Mutations in a minibinder against a bacterial tetratricopeptide repeat protein

The target is a bacterial tetratricopeptide repeat group 5 domain-containing protein, or possibly one domain of it: MEQLQNLKAEGRIEEARQHGLLQLAERPQDAKLHYEVAGLHDNLGREAQAIPLYQRAIALGLMGEALRGAWLGLGSSYRTTGQYPEALAAFEQGLACFPNANEFKVFRAMVCYNLGRHKEGMESLLAVLAETTAAPDLIPYRRAMALYATDLDRRW

The starting design is a 90-residue minibinder: GRHRGGEPGTPEEVSEAFKEAFRALIRVEETGSEEDKRAFEEAAEDFADLLASEEDRERLRRLIRIFLRSRSPRAAKEAQDRLVYLVSQM

Here is the predicted structure of the unmutated complex.
């Protein structure tokens, strides 16, 4: 882990990936190590390889902020590889574990687009924007955005 | 032996065999030499022999042969994909 962190800090991500895989062979029950190595694959655009590593990290009982990152990474890796139902399920598990985590709401909405559920996706993004925006030119419209987030097809 | 289909390796044997196979694959990708190819083939076959699943053994052996013959970037990626999958299952 310490050598792995040194390589990462130096920006030697491919070397970190290779070193991390060798460490995994020695510590196959280390949930955090699986999560770290999955993230290295993600950083290198190797999402198909990241998936089983994220899955193993979660199965080994990852907790806390690392678990939050693992659900997001898994869902994002599924989405990037075109596995949209699996991506949706991963983001929904992330929300079940972390109900206030806005990143899961945003990424779930992106998957809704991929699944052809465009209205639901737009409604979800409007809800997040209405709740979280600090932009002075959007703040006066929070109430309207929240209203349309309940039904984008709403008419007056 | 040359074939250990029904006898999975101990965790330590599997760990050591994985590391040797993975290091050897990296060397083939770096050098392309016939010596390194033979070392990779031997290390990867040793690793395959220790796997509990016959499907995993057969799939890995097939990818080894394809990689050694073609050496294409796609074949290299598939071999690495398989090794990463296998280590995640240890």
């Amino acid at each position: 882990m310490e050598q792995l962190q040194n390589l990462k800090a130096e920006g030697r991500i491919e070397e970190a990936r290779q070193h991390g895989l060798l460490q995994l062979a020695e510590r196959p029950q280390d949930a955090k190590l699986h999560y770290e190595v999955a993230g290295l694959h993600d950083n290198l655009g190797r999402e198909a390889q990241a998936i089983p590593l994220y899955q193993r990290a979660i199965a080994l009982g990852l907790m806390g902020e690392a678990l939050r990152g693992a659900w997001l990474g898994l869902g994002s890796s599924y989405r990037t590889t075109g596995q949209y139902p699996e991506a949706l399920a991963a983001f929904e598990q992330g929300l079940a574990c972390f109900p206030n985590a806005n990143e899961f709401k945003v990424f779930r909405a992106m998957v809704c687009y991929n699944l052809g559920r465009h209205k639901e996706g737009m409604e979800s993004l409007l809800a997040v924007l209405a709740e979280t925006t600090a932009a002075p030119d959007l703040i006066p419209y929070r109430r309207a955005m929240a209203l349309y987030a309940t039904d984008l097809d709403r008419r007056w | 032996g040359r074939h250990r289909g029904g006898e999975p390796g101990t965790p330590e044997e599997v760990s050591e065999a994985f590391k040797e196979a993975f290091r050897a694959l990296i060397r083939v990708e770096e050098t392309g030499s016939e010596e390194d190819k033979r070392a990779f083939e031997e290390a990867a076959e040793d690793f395959a022999d220790l796997l509990a699943s016959e499907e995993d053994r057969e799939r890995l052996r097939r990818l080894i042969r394809i990689f050694l013959r073609s050496r294409s970037p796609r074949a290299a990626k598939e071999a690495q994909d398989r090794l990463v999958y296998l280590v995640s299952q240890m």

The binder lays its helices 1 and 4 against a helical surface of the target. Helix 1 meets the target's Q18, L21, L22, A25 and E26, while helix 4 reaches its R17, L21, L24, A25, Q49, P52 and L53. Structures and outcomes here are all computed, with each effect resting on a model's assessment of the interface and none on measurement. Every candidate is made from, and compared with, the best design so far, called the template.

The first candidate carries S15F and I26N, both in helix 1. The binder's S15 hydrogen-bonds to the backbone of target A25, and its I26 rests against target Q18. This variant is predicted to lose a great deal of affinity, and the template stays. The model cannot place it reliably, so its contacts are unknown. A phenyl ring may be too large so near the target's backbone, or asparagine may replace the nonpolar I26 poorly; the pair does not separate these possibilities.

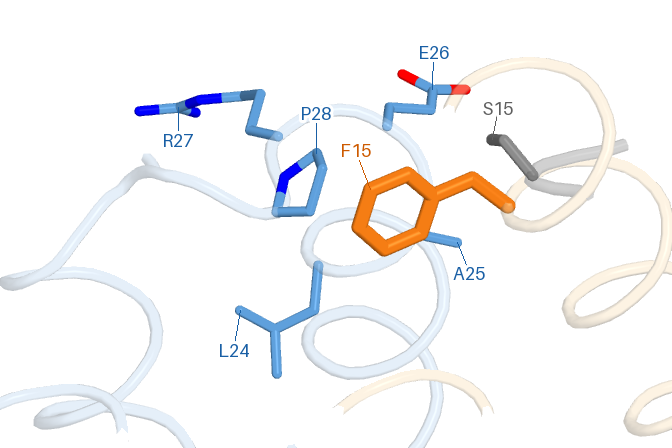
S15F laid onto the template's pose near target A25 and E26, with the old side chain gray, the new one orange and target residues blue. Throughout, dashed lines are the polar contacts of just the one model drawn; the discussion ignores those that don't recur across predictions.

Next come R23F in helix 1 and D81L in helix 4. The binder's R23 only grazes target L22, while its D81 lies against target Q49 and hydrogen-bonds to it. The predicted outcome for engagement of the target is a large loss, and both are dropped. No dependable bound structure emerges. Leucine cannot make the hydrogen bond to Q49, which is a plausible cause, but R23F may contribute as well.

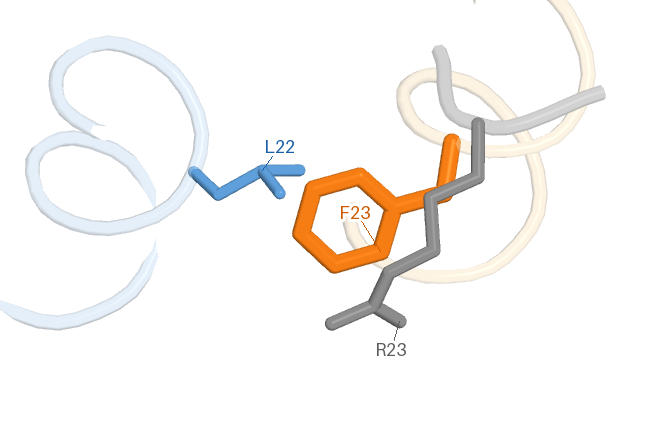
R23F laid onto the template's pose, beside target L22.

S88I changes a small helix 4 residue of the binder that sits against target P52. With this mutation alone, predicted affinity falls sharply, and serine is kept. The binder's position on the target becomes uncertain. A likely explanation is that the helix passes too close to the target here to accommodate a larger side chain.

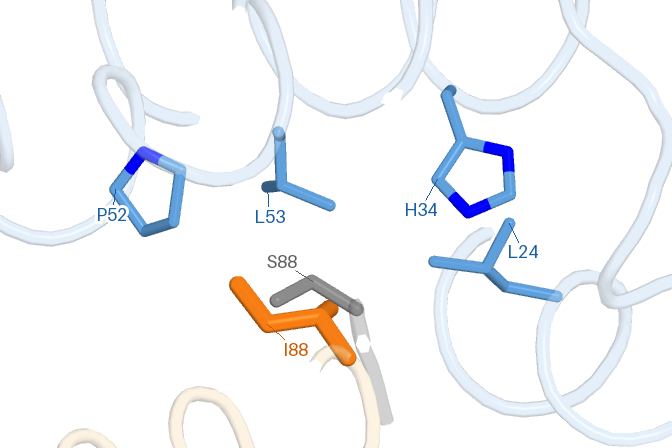
S88I with target L24, H34, P52 and L53.

F22L and V87I are a pair of conservative substitutions. The binder's F22 covers target Q18, L21 and L22, and its V87, in helix 4, contacts target L24 and A25. Modelled binding deteriorates greatly, and neither is kept. The model finds no trustworthy arrangement for the complex. Both positions remain hydrophobic, which suggests that shape matters: leucine may cover less than the ring did, or isoleucine's extra carbon may crowd the target.

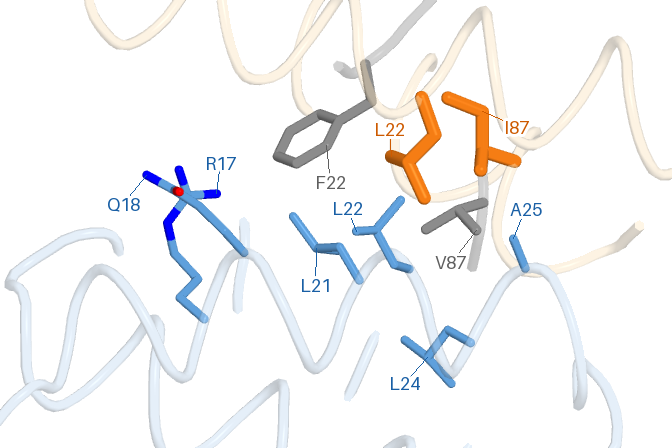
F22L and V87I with target Q18, L21, L22, L24 and A25.

F22R replaces the same binder ring, the one lying across target Q18, L21 and L22, with nothing else changed. The variant is expected to lose much of its affinity and is set aside. It has no well-defined placement on the target. Because the mutation stands alone, the loss belongs to position 22, where a flexible, charged side chain is probably a poor cover for the target's leucines.

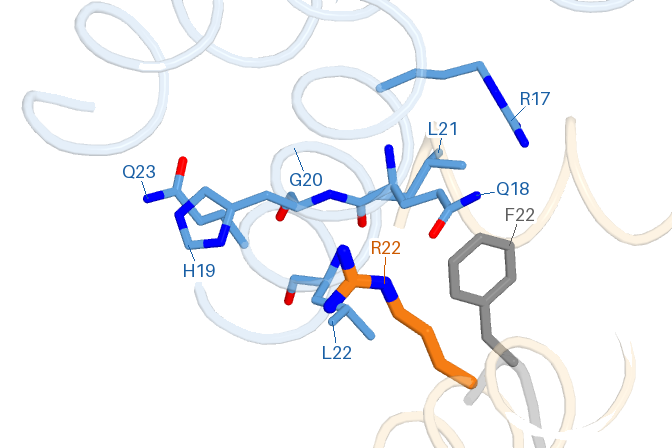
F22R laid onto the template's pose, near target Q18, L21 and L22.

Another candidate combines F22N with K77A. The binder's F22 again starts on target Q18, L21 and L22, while its K77, in helix 4, just brushes target Q49. The computed outcome is a large loss, and the template is unchanged. The bound geometry is unresolved. K77A is not tested separately, but a small polar asparagine would leave the leucines uncovered, and every replacement tried for F22 is consistent with a need for a broad hydrophobic face.

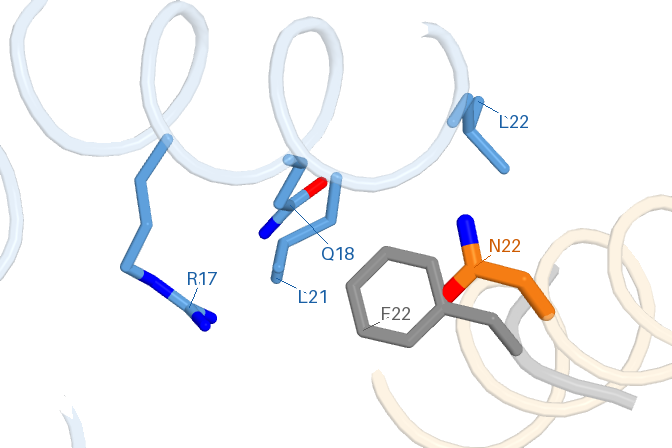
F22N laid onto the template's pose, with target R17, Q18, L21 and L22.

K19F and M90W introduce aromatic residues in helix 1 and at the binder's C-terminus. Its K19 runs along target L22, A25 and E26 and forms a salt bridge with E26, while its M90 touches target A25. Predicted affinity falls steeply, and both mutations are discarded. No reliable complex is available to inspect. Phenylalanine necessarily gives up the salt bridge, and tryptophan may be too bulky beside A25, so either could be responsible.

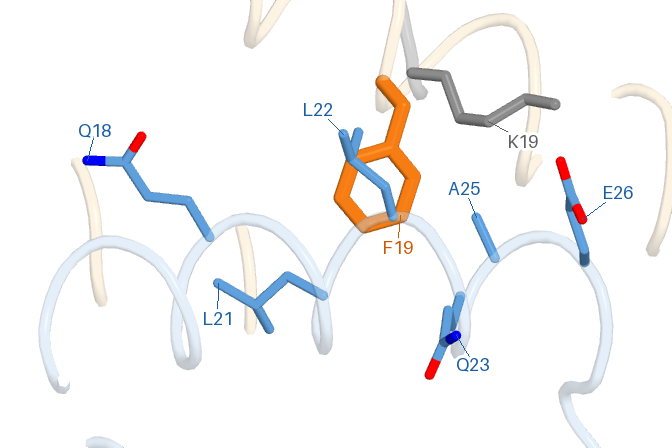
K19F laid onto the template's pose, near target L22, A25 and E26.

I26K and S88M alter the binder residues that contact target Q18 and P52, respectively. Predicted binding deteriorates severely, so the template stands. The model is again unsure where the binder sits. Methionine, like isoleucine, may overfill position 88, although the charge introduced at position 26 could also do harm.

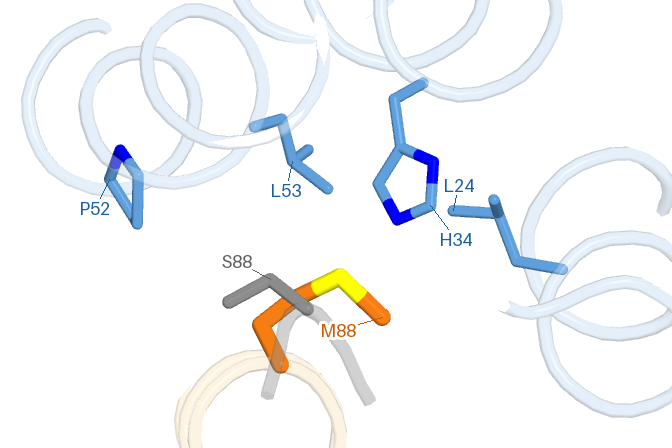
S88M with target L24, H34, P52 and L53.

R82M changes a helix 4 residue of the binder that has no persistent contact with the target. This variant is predicted to gain affinity and becomes the template. The methionine makes no lasting target contact either, so the contacts do not explain the gain. An indirect effect on the binder's own packing or charge is possible.

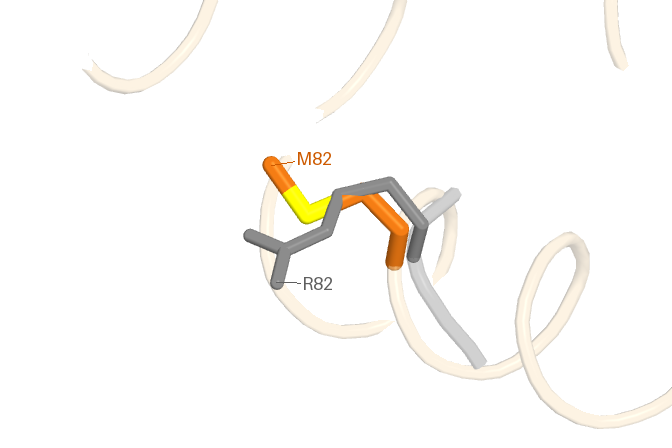
R82M, with no target residue close enough to be drawn.

S53D lies in a binder loop, where the serine has no regular contact with the target. The predicted outcome for engagement is essentially no change, and the template keeps S53. The aspartate also stays clear of the target, which is probably why the added charge matters so little.

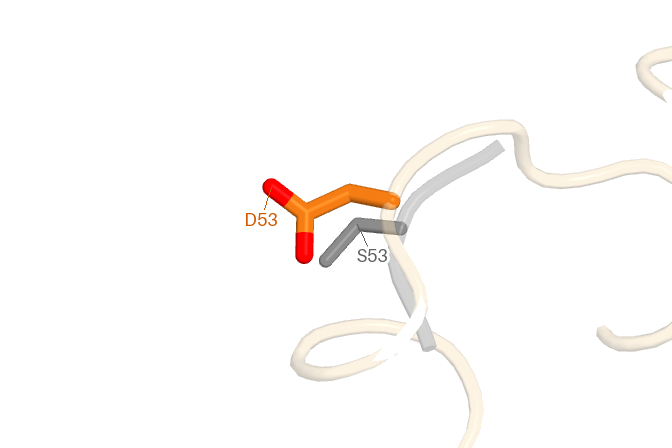
S53D, with no target residue within drawing distance.

S15A and Q80E modify both interface helices. The binder's S15 hydrogen-bonds to the backbone of target A25, and its Q80 hydrogen-bonds to target R17. Predicted affinity rises, and this candidate becomes the template, with R82M carried along. The binder's A15 now nestles against target A25, and its E80 forms salt bridges with target R17 and R46. Elsewhere, binder K19 loses contact with target A25, and binder D81 no longer lies closely against target Q49, though their hydrogen bond remains. A carboxylate is a natural partner for the arginines, and alanine suits a helix and a tight space, but the credit cannot be divided between them. The result does show that the S15 hydrogen bond is dispensable in this setting, which makes bulk the likelier concern with S15F.

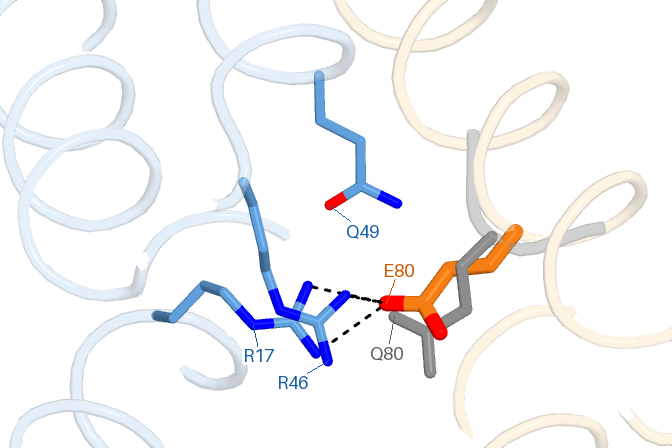
Q80E with target R17, R46 and Q49.

K19E and V84F follow. The binder's K19 contacts target L22 and pairs with target E26, and its V84, in helix 4, sits among target L21, Q49 and L53. Modelled binding deteriorates heavily, and neither mutation is retained. The variant cannot be positioned with any certainty. Glutamate would turn attraction to E26 into repulsion, and phenylalanine may not fit the space valine fills; either or both could account for the loss.

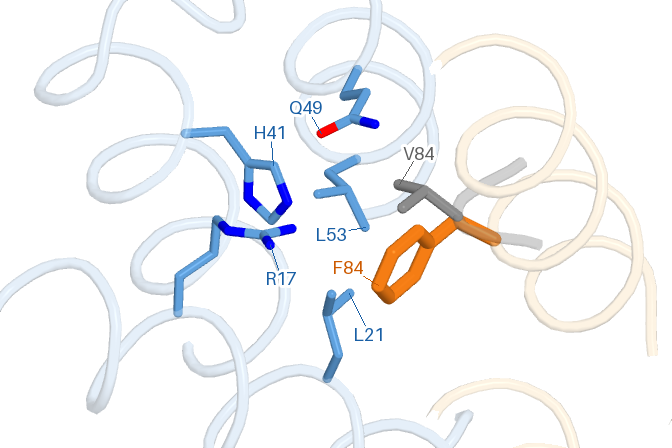
V84F laid onto the template's pose, near target L21, H41, Q49 and L53.

V84T swaps a methyl for a hydroxyl on the binder valine that touches target L21, Q49 and L53. The variant is predicted to lose affinity, less drastically than the previous candidate, and valine stays. The binder's T84 still contacts target Q49 and L53 but no longer L21, while its D81 regains close contact with Q49. Since threonine has nearly the shape of valine, polarity beside the leucines is the likely cost. Together with V84F, this suggests a site suited to a compact, nonpolar residue.

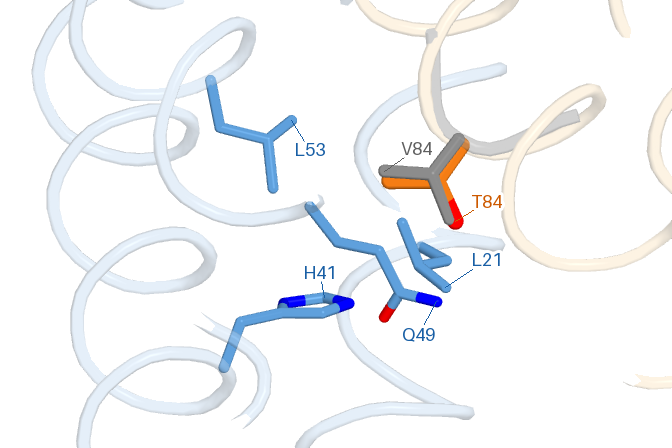
V84T with target L21, H41, Q49 and L53.

Y85M and M90V change the binder's C-terminal region. In this template its Y85 only skims target P52, and its M90 rests on target A25. The computed outcome is a large loss, and the pair is rejected. The binder's M85 makes no consistent target contact, and its V90 leaves target A25, making only faint contact with P28 and Q29 in a target loop. Binder V87 also loses contact with target L24. The end of helix 4 appears to sit less snugly, though which mutation causes this is unknown.

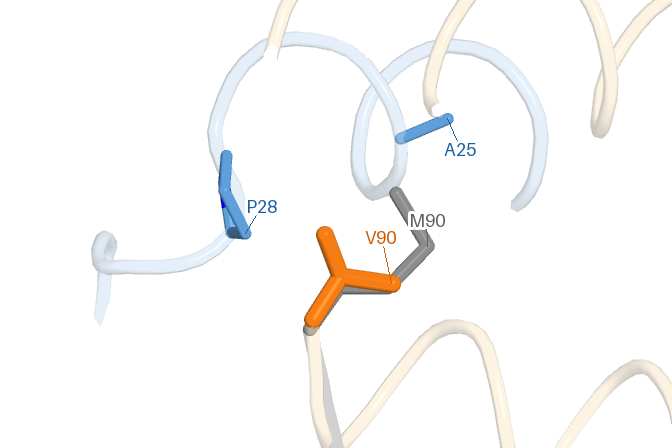
M90V with target A25 and P28.

E12R reverses the charge of a binder residue in helix 1 that makes no sustained target contact. Predicted affinity holds about steady, and the template keeps E12. The arginine finds no stable partner on the target either, so the position is probably too peripheral for its charge to count.

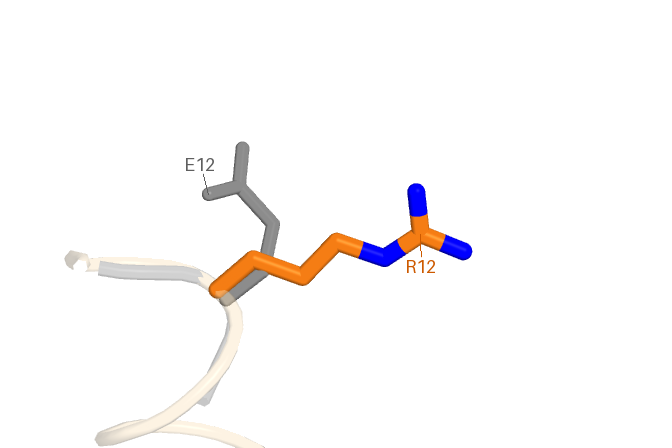
E12R, with no target residue near enough to be shown.

The best design carries S15A, Q80E and R82M, has a confidently modelled interface, and is predicted to bind better than the starting design: GRHRGGEPGTPEEVAEAFKEAFRALIRVEETGSEEDKRAFEEAAEDFADLLASEEDRERLRRLIRIFLRSRSPRAAKEAEDMLVYLVSQM

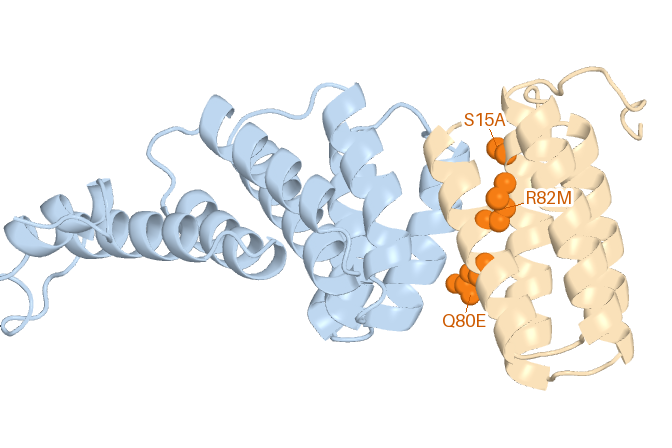
The whole final complex, with the target pale blue, the binder pale orange and the side chains that differ from the start shown as orange spheres.

The predictions favor a closely fitted hydrophobic core on the target's L21, L22, L24, A25 and L53. The best-supported binder positions, each tested alone, are an aromatic F22 over target L21 and L22, a compact nonpolar V84 between target L21 and L53, and a small S88 against target P52. In the final model S88 also touches target L53 and makes a backbone hydrogen bond with target R56. The binder's A15, F18, V87 and M90 gather around target A25, and its I26 covers target Q18; F18 is untested, and the others are changed only in pairs.

Around this core, the predictions favor complementary polar residues, again on evidence from pairs: binder E80 facing target R17 and R46, binder K19 facing target E26, and binder D81 hydrogen-bonded to target Q49. Away from the interface they favor methionine over arginine at binder position 82, for reasons the contacts leave open, and are indifferent to the changes tried at 12 and 53. They argue against charge at binder position 22, polarity at 84 and bulk at 88, and more tentatively against large rings at 15, 84 and 90 or losing the positive charge at 19.